Biochemist: The target is the plasmid stabilization system protein ParE from Balneolaceae: MSNLAFELDDAAEAEFYDIIEYYKQFDKELSLDFVKEFDDAVQRLMKFPKAGHPYLHQTQRIFLNRFPYAIVYKLYRDELIVVFAIMHMRRKPDYWEKRLNP

The starting binder is a nanobody, numbered sequentially: QVQLQESGGGLVQAGGSLRLSCAASGNTSSIKARGWYRQAPGKEREFVAGIISIGIANYADSVKGRFTISRDNAKNTVYLQMNSLKPEDTAVYYCAVRVGGSHLLAEDIDYWGQGTQVTVSS

Predicted starting complex, target first:
Amino acid sequence: MSNLAFELDDAAEAEFYDIIEYYKQFDKELSLDFVKEFDDAVQRLMKFPKAGHPYLHQTQRIFLNRFPYAIVYKLYRDELIVVFAIMHMRRKPDYWEKRLNP
Amino acid sequence: QVQLQESGGGLVQAGGSLRLSCAASGNTSSIKARGWYRQAPGKEREFVAGIISIGIANYADSVKGRFTISRDNAKNTVYLQMNSLKPEDTAVYYCAVRVGGSHLLAEDIDYWGQGTQVTVSS
């Protein structure tokens, strides 16, 4: 039960960089704060992968504190977490659905 | 194609420190994840630490708090800082690189280094 692997979907990675660029336009330190909070959230997710809230299409999600985003993920075989979206709370709930079956 | 060159292994007393390096060359822009595995005599190769392109790192439970993975993108090099070394850390350490995705499950690793020996004496 030692090693939980982590995968970031290519589309979620693109969202990460888009969010960073969005906040950097206003304040570089705000973008750094986002990076830190996102990393902290992923570390908590890796430690407690089953604690996220059930969400659409058999995924789970956890919320960031200071930023209006949720991490949408799925745990496979208790060995792999895949993050499918870094979802802004105002987006259509299942806009990322196609990422489950590329 | 990606080529990997590890360095930094050696003999050290328990409680000491070592820093491993893995320099990548070739088609390095395609790399999504980098990490370290280790293999002690008579045991299966086991995950130690990994870091993905956006900078998120993860660690095996046995090394958390003692080992730190980091990277220098300009040099295409990933590092493993190993502190508070114990005899059970003795192993050949392998650099691992993945281009097909960001997880580092052993069966999906695309490129392995040749390995560098770390020996921790009591």

Structural biologist: Every structure, and every gain, loss or lack of change, is a computational estimate rather than a measurement.

Biochemist: In the binder's CDR2, S53 hydrogen-bonds to target E13, and I56 packs against target F6, F38 and V42. What would you expect S53->L/I56->T to do to binding?

Structural biologist: Probably weaken it greatly. No reliable complex is predicted. Leucine cannot make that hydrogen bond and threonine offers less hydrophobic surface, so either swap could be responsible.

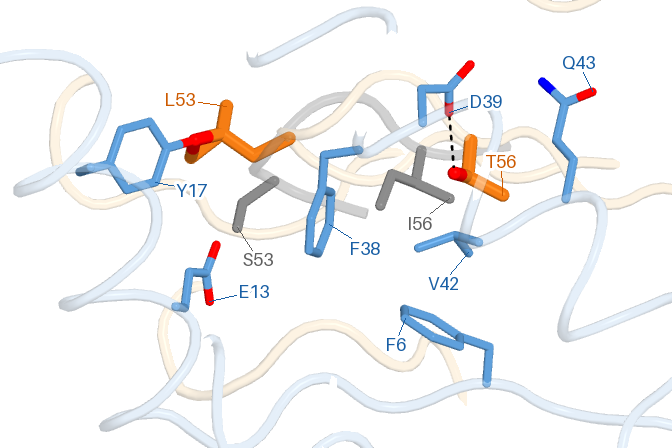
S53->L/I56->T near target E13, F6, F38 and V42, with old side chains gray, new ones orange and target residues blue. Throughout, dashed lines are the polar contacts of just the one model drawn; some don't hold up in repeat predictions, and the text doesn't count them.

Biochemist: H103, in CDR3, hydrogen-bonds to target E7 through backbone and side chain, and rests against E7 and L80. Would the nanobody bind better or worse after H103->N?

Structural biologist: Better, by prediction, so this becomes the parent sequence. Asparagine keeps the same contacts, which leaves the gain unexplained, though a compact amide may fit more comfortably.

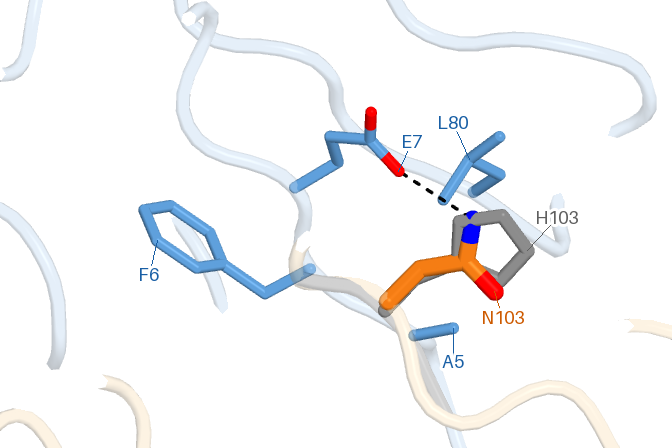
H103->N beside target E7 and L80.

Biochemist: Neighboring S102 hydrogen-bonds to the backbone of target L8. Does the S102->K variant lose affinity?

Structural biologist: Yes, predicted affinity falls. Lysine keeps that bond and adds contacts, including salt bridges to target D10 and E13. But binder K32 loses its bridge to E13, and binder R98 its bridge to E7. The added charge may compete with existing pairs.

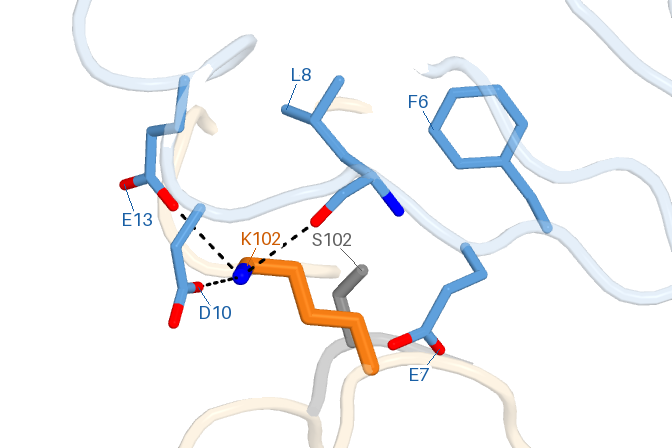
S102->K with target E7, L8, D10 and E13.

Biochemist: K32, in CDR1, pairs with target D10 and E13, while A57 in CDR2 makes a backbone hydrogen bond to target Q43. What should K32->N/A57->N do?

Structural biologist: Probably weaken binding sharply, with no dependable pose emerging. Removing the charge facing two acids is a plausible cause, although neither swap is isolated.

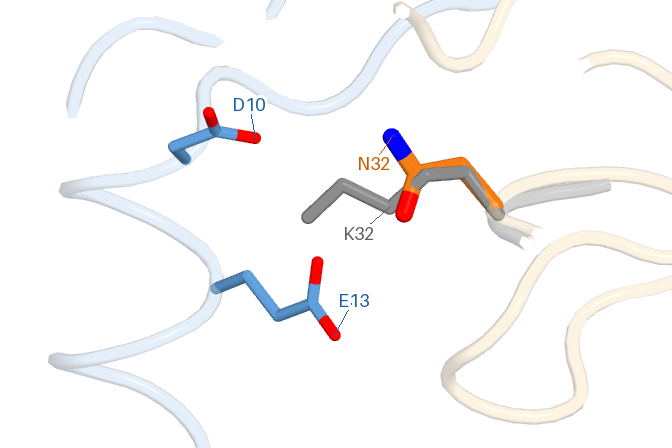
K32->N near target D10 and E13, overlaid on the parent's pose.

Biochemist: In CDR2, I54 nestles against target L8, E13, F16 and Y17, I56 covers F38 and V42, and N58 bonds to the L4 backbone. Better or worse after I54->T/I56->S/N58->M?

Structural biologist: Much worse, in the model. T54 touches target F16 and F38, S56 hydrogen-bonds to D39, and M58 lies against F6. Binder I52 also loses target L8. Small polar residues probably cover this hydrophobic patch poorly, though the lost backbone bond may contribute.

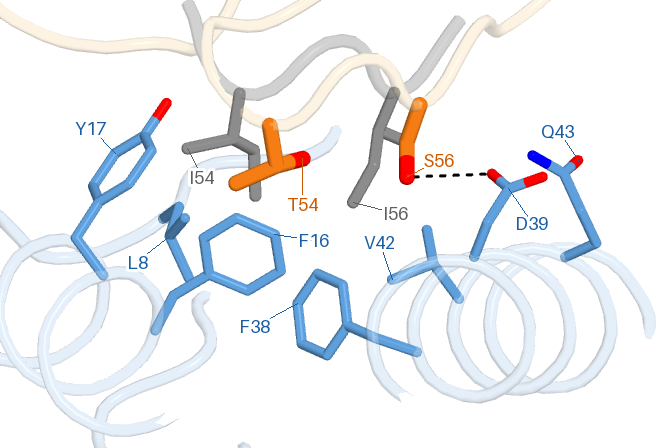
I54->T/I56->S among target F16, F38, D39 and V42.

Biochemist: Does I54->L alone, at that same cluster, cost affinity?

Structural biologist: Yes, a large loss is predicted. Leucine touches the same four target residues, yet binder R98 loses its salt bridge to target E7, and N103 its backbone bond there. Perhaps the different branching shifts how the whole nanobody sits.

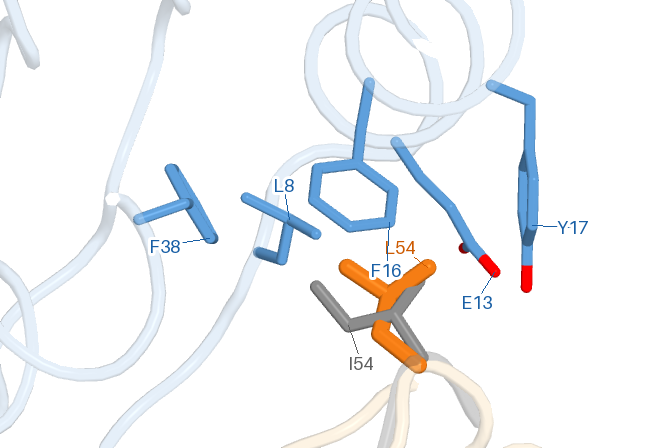
I54->L against target L8, E13, F16 and Y17.

Biochemist: Back to the serine bonded to target L8. What would you expect from S102->F?

Structural biologist: Probably far weaker binding, and no convincing pose is found. Given the lysine result too, I infer that large side chains fit badly this close to the target's backbone.

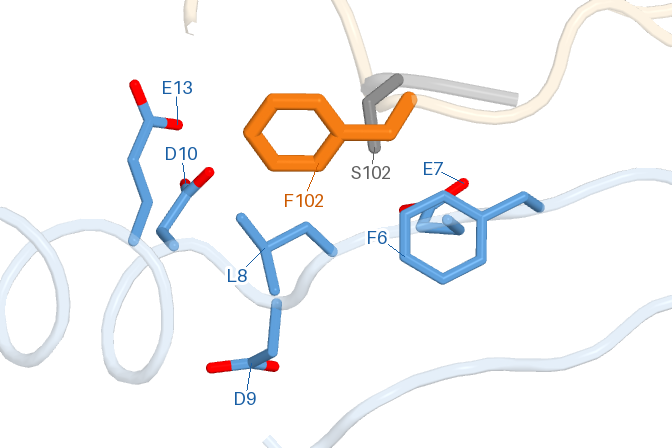
S102->F beside target E7, L8 and D10, overlaid on the parent's pose.

Biochemist: S53->F/N58->Q replaces the hydrogen-bond partners of target E13 and the L4 backbone. Better or worse?

Structural biologist: Far worse, apparently, as the prediction settles on no clear arrangement. Phenylalanine cannot hydrogen-bond to glutamate, and glutamine may overshoot the backbone, but their effects cannot be separated.

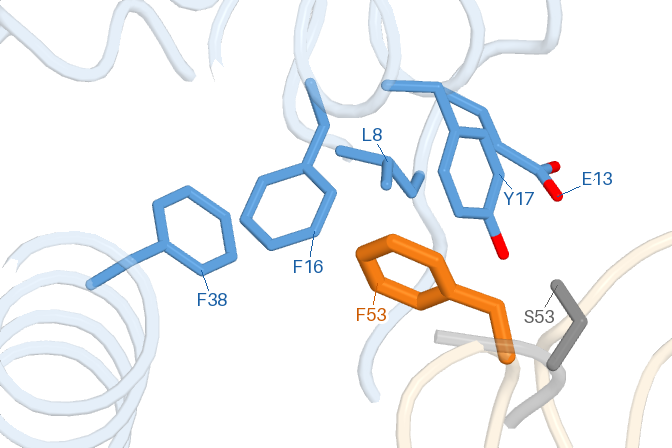
S53->F near target E13, F16 and Y17.

Biochemist: A57 reaches target Q43 through its backbone. Does A57->K lose affinity?

Structural biologist: No, predicted affinity is about the same, and the parent sequence stays. The bond persists, presumably because it does not involve the side chain.

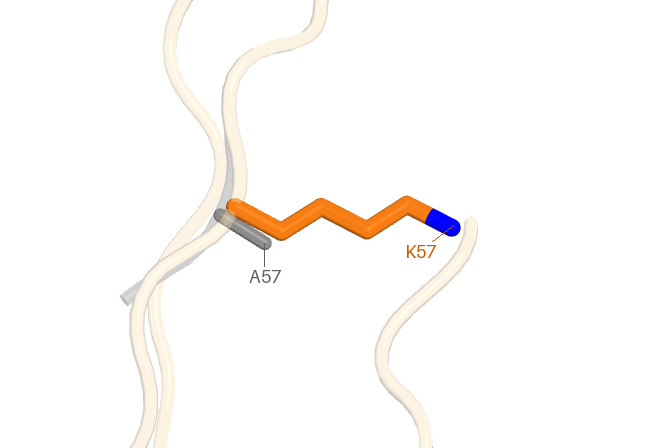
A57->K, with no target residue near enough to draw.

Biochemist: S102 and N103 hold target L8, E7 and L80. What would S102->N/N103->Y do?

Structural biologist: Probably weaken binding severely, with no trustworthy complex. Both side chains grow, which may crowd CDR3 away from the target's strand.

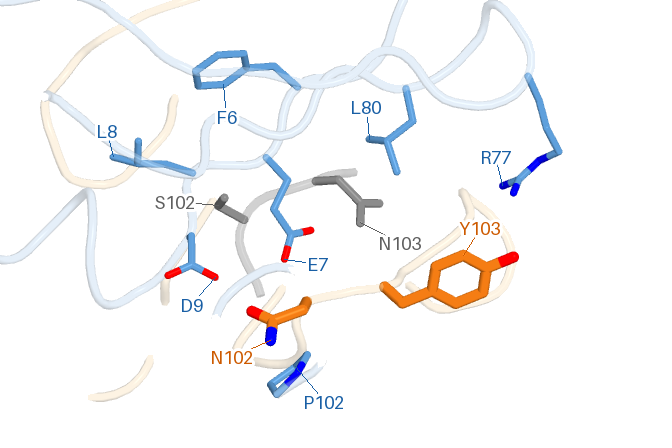
S102->N/N103->Y near target E7, L8 and L80, overlaid on the parent's pose.

Biochemist: I52 packs on target F6 and L8, S53 bonds to E13, and S102 to L8. Better or worse after I52->F/S53->D/S102->R?

Structural biologist: Much worse by prediction, again without a credible pose. Aspartate would face a like charge, and the other two swaps add bulk. Any of them might be enough.

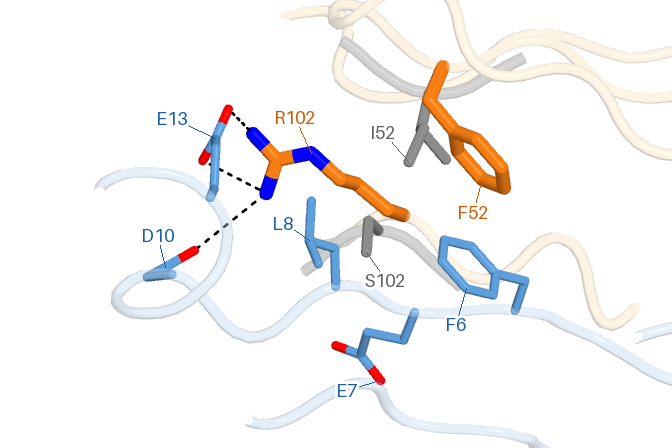
I52->F/S102->R with target F6, L8, D10 and E13.

Biochemist: S53->N/A57->K changes the residues bonded to target E13 and Q43. Does this variant lose affinity?

Structural biologist: No, it gains predicted affinity and becomes the parent sequence. N53 only grazes target E13 and Y17, while K57 keeps its backbone bond. Binder I56 regains target F6, and N58 regains M46. Since A57->K alone is neutral, asparagine or the combination probably helps, perhaps by letting CDR2 settle.

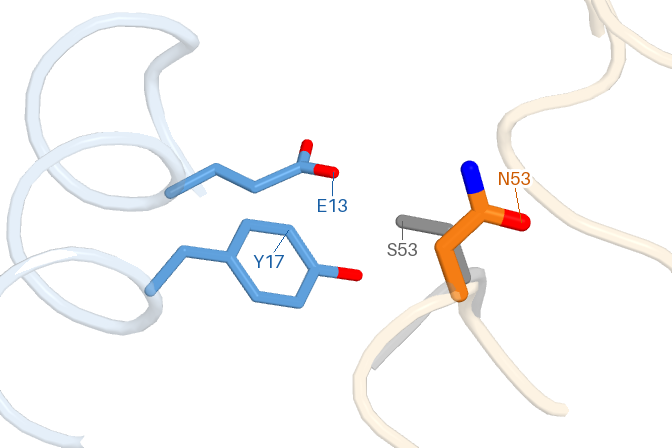
S53->N beside target E13 and Y17.

Biochemist: S29, in CDR1, has no consistent contact with the target. What would you expect of S29->D?

Structural biologist: Probably nothing. Aspartate makes no lasting contact either, and the parent sequence is unchanged.

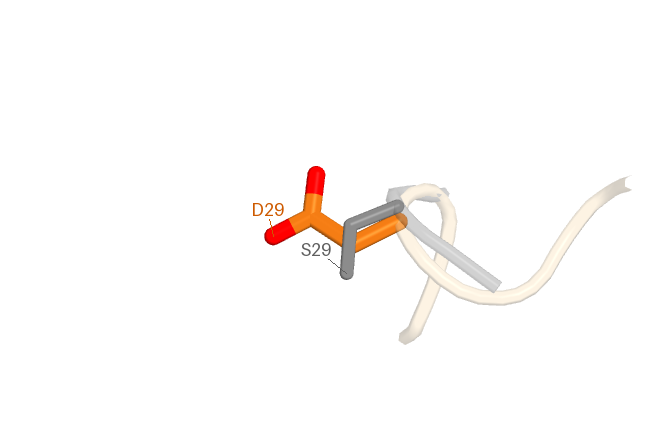
S29->D, with no target residue within drawing range.

Biochemist: Now S29->D/N53->R/G100->R. N53 brushes target E13 and Y17, while S29 and CDR3's G100 touch nothing consistently. Better or worse?

Structural biologist: Better in the model, and all three swaps enter the parent sequence. R53 forms a salt bridge with target E13, although binder R98 loses its bridge to E7. D29 and R100 make no regular contacts. The new bridge is a likely explanation, but R100 could also help through longer-range attraction to this acidic surface.

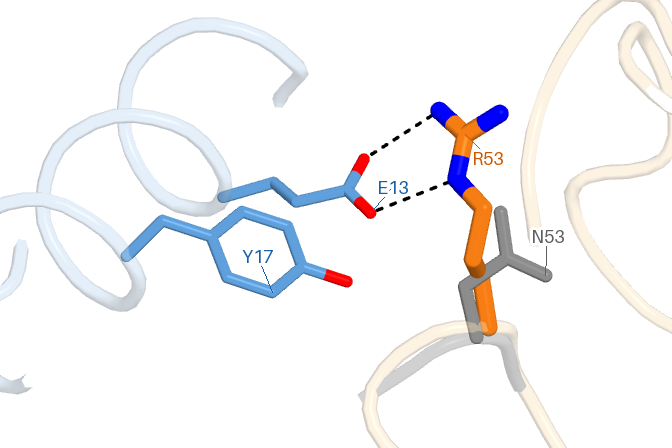
N53->R with target E13 and Y17.

Biochemist: R34 in CDR1 has no persistent target contact, R53 pairs with E13, and L105 in CDR3 lies on A5 and L80. Does R34->M/R53->H/L105->R lose affinity?

Structural biologist: Yes, heavily, according to the prediction. H53 trades the salt bridge for hydrogen bonding and packing with target Y17. R105 keeps leucine's contacts and pairs with target E79, while M34 stays out of contact. The lost bridge, a charge on hydrophobic ground or an indirect role for R34 could each matter.

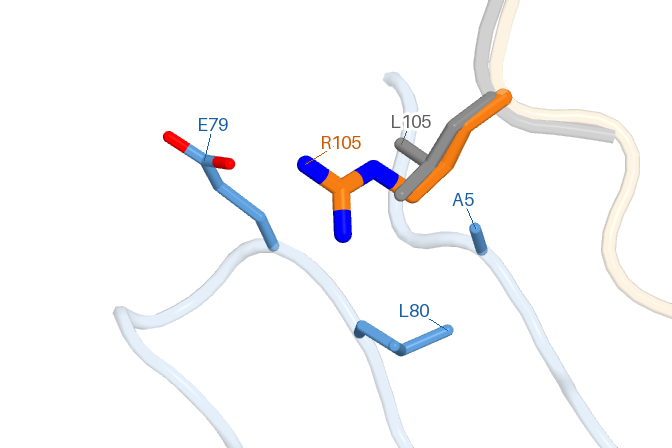
L105->R beside target A5, E79 and L80.

Biochemist: What about R34->M/I52->V/R53->N? R34 lacks a regular partner, I52 covers target F6 and L8, and R53 pairs with E13.

Structural biologist: It probably weakens binding, so the parent sequence stands. The shorter V52 keeps target F6 but loses L8, N53 merely skims E13 and Y17, and M34 makes no stable contact. Reduced packing and the missing bridge are plausible causes, though R34->M is never tested alone.

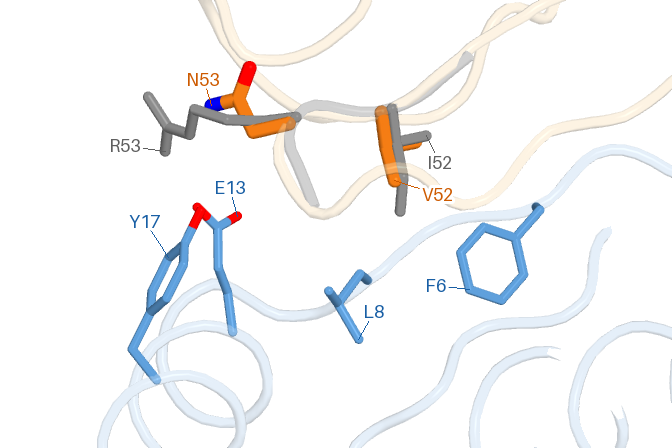
I52->V/R53->N near target F6, L8, E13 and Y17.

Biochemist: Which design is best overall?

Structural biologist: The one carrying S29->D/S53->R/A57->K/G100->R/H103->N. It is predicted to bind far better than the starting nanobody, with a confidently modelled interface: QVQLQESGGGLVQAGGSLRLSCAASGNTDSIKARGWYRQAPGKEREFVAGIIRIGIKNYADSVKGRFTISRDNAKNTVYLQMNSLKPEDTAVYYCAVRVRGSNLLAEDIDYWGQGTQVTVSS

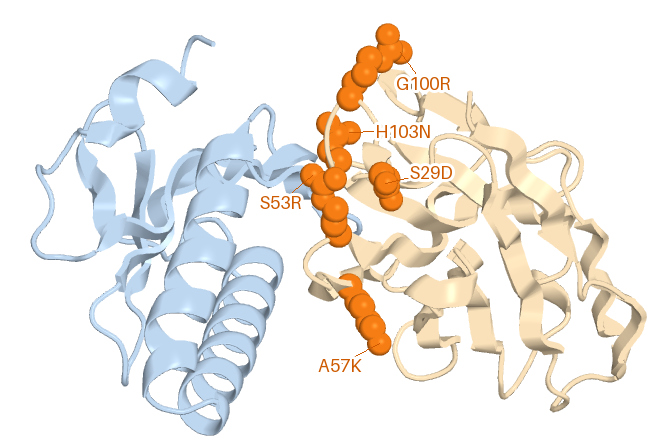
The final complex, with the target pale blue, the binder pale orange and changed side chains as orange spheres.

Biochemist: So what does this target want from a binder?

Structural biologist: The predictions favor isoleucines at binder positions 52, 54 and 56, covering target F6, L8, F16, Y17, F38 and V42. Shape appears to matter, since even leucine at 54 fares badly.

Beside that patch, they favor K32 and R53 facing target D10 and E13. Along the target's strand, the best design uses small polar residues: N58 at L4, S102 at L8 and N103 at E7, with L105 covering A5 and L80. Binder positions 29 and 57 tolerate the charges tried.

The clearest things to avoid are bulk at 102 and replacing I54. With less certainty, because those swaps come in groups, avoid polar residues at 56, hydrophobic or acidic ones at 53, and removing the charge at 32. An extra salt bridge is no guarantee of better predicted binding, especially when existing ones are lost.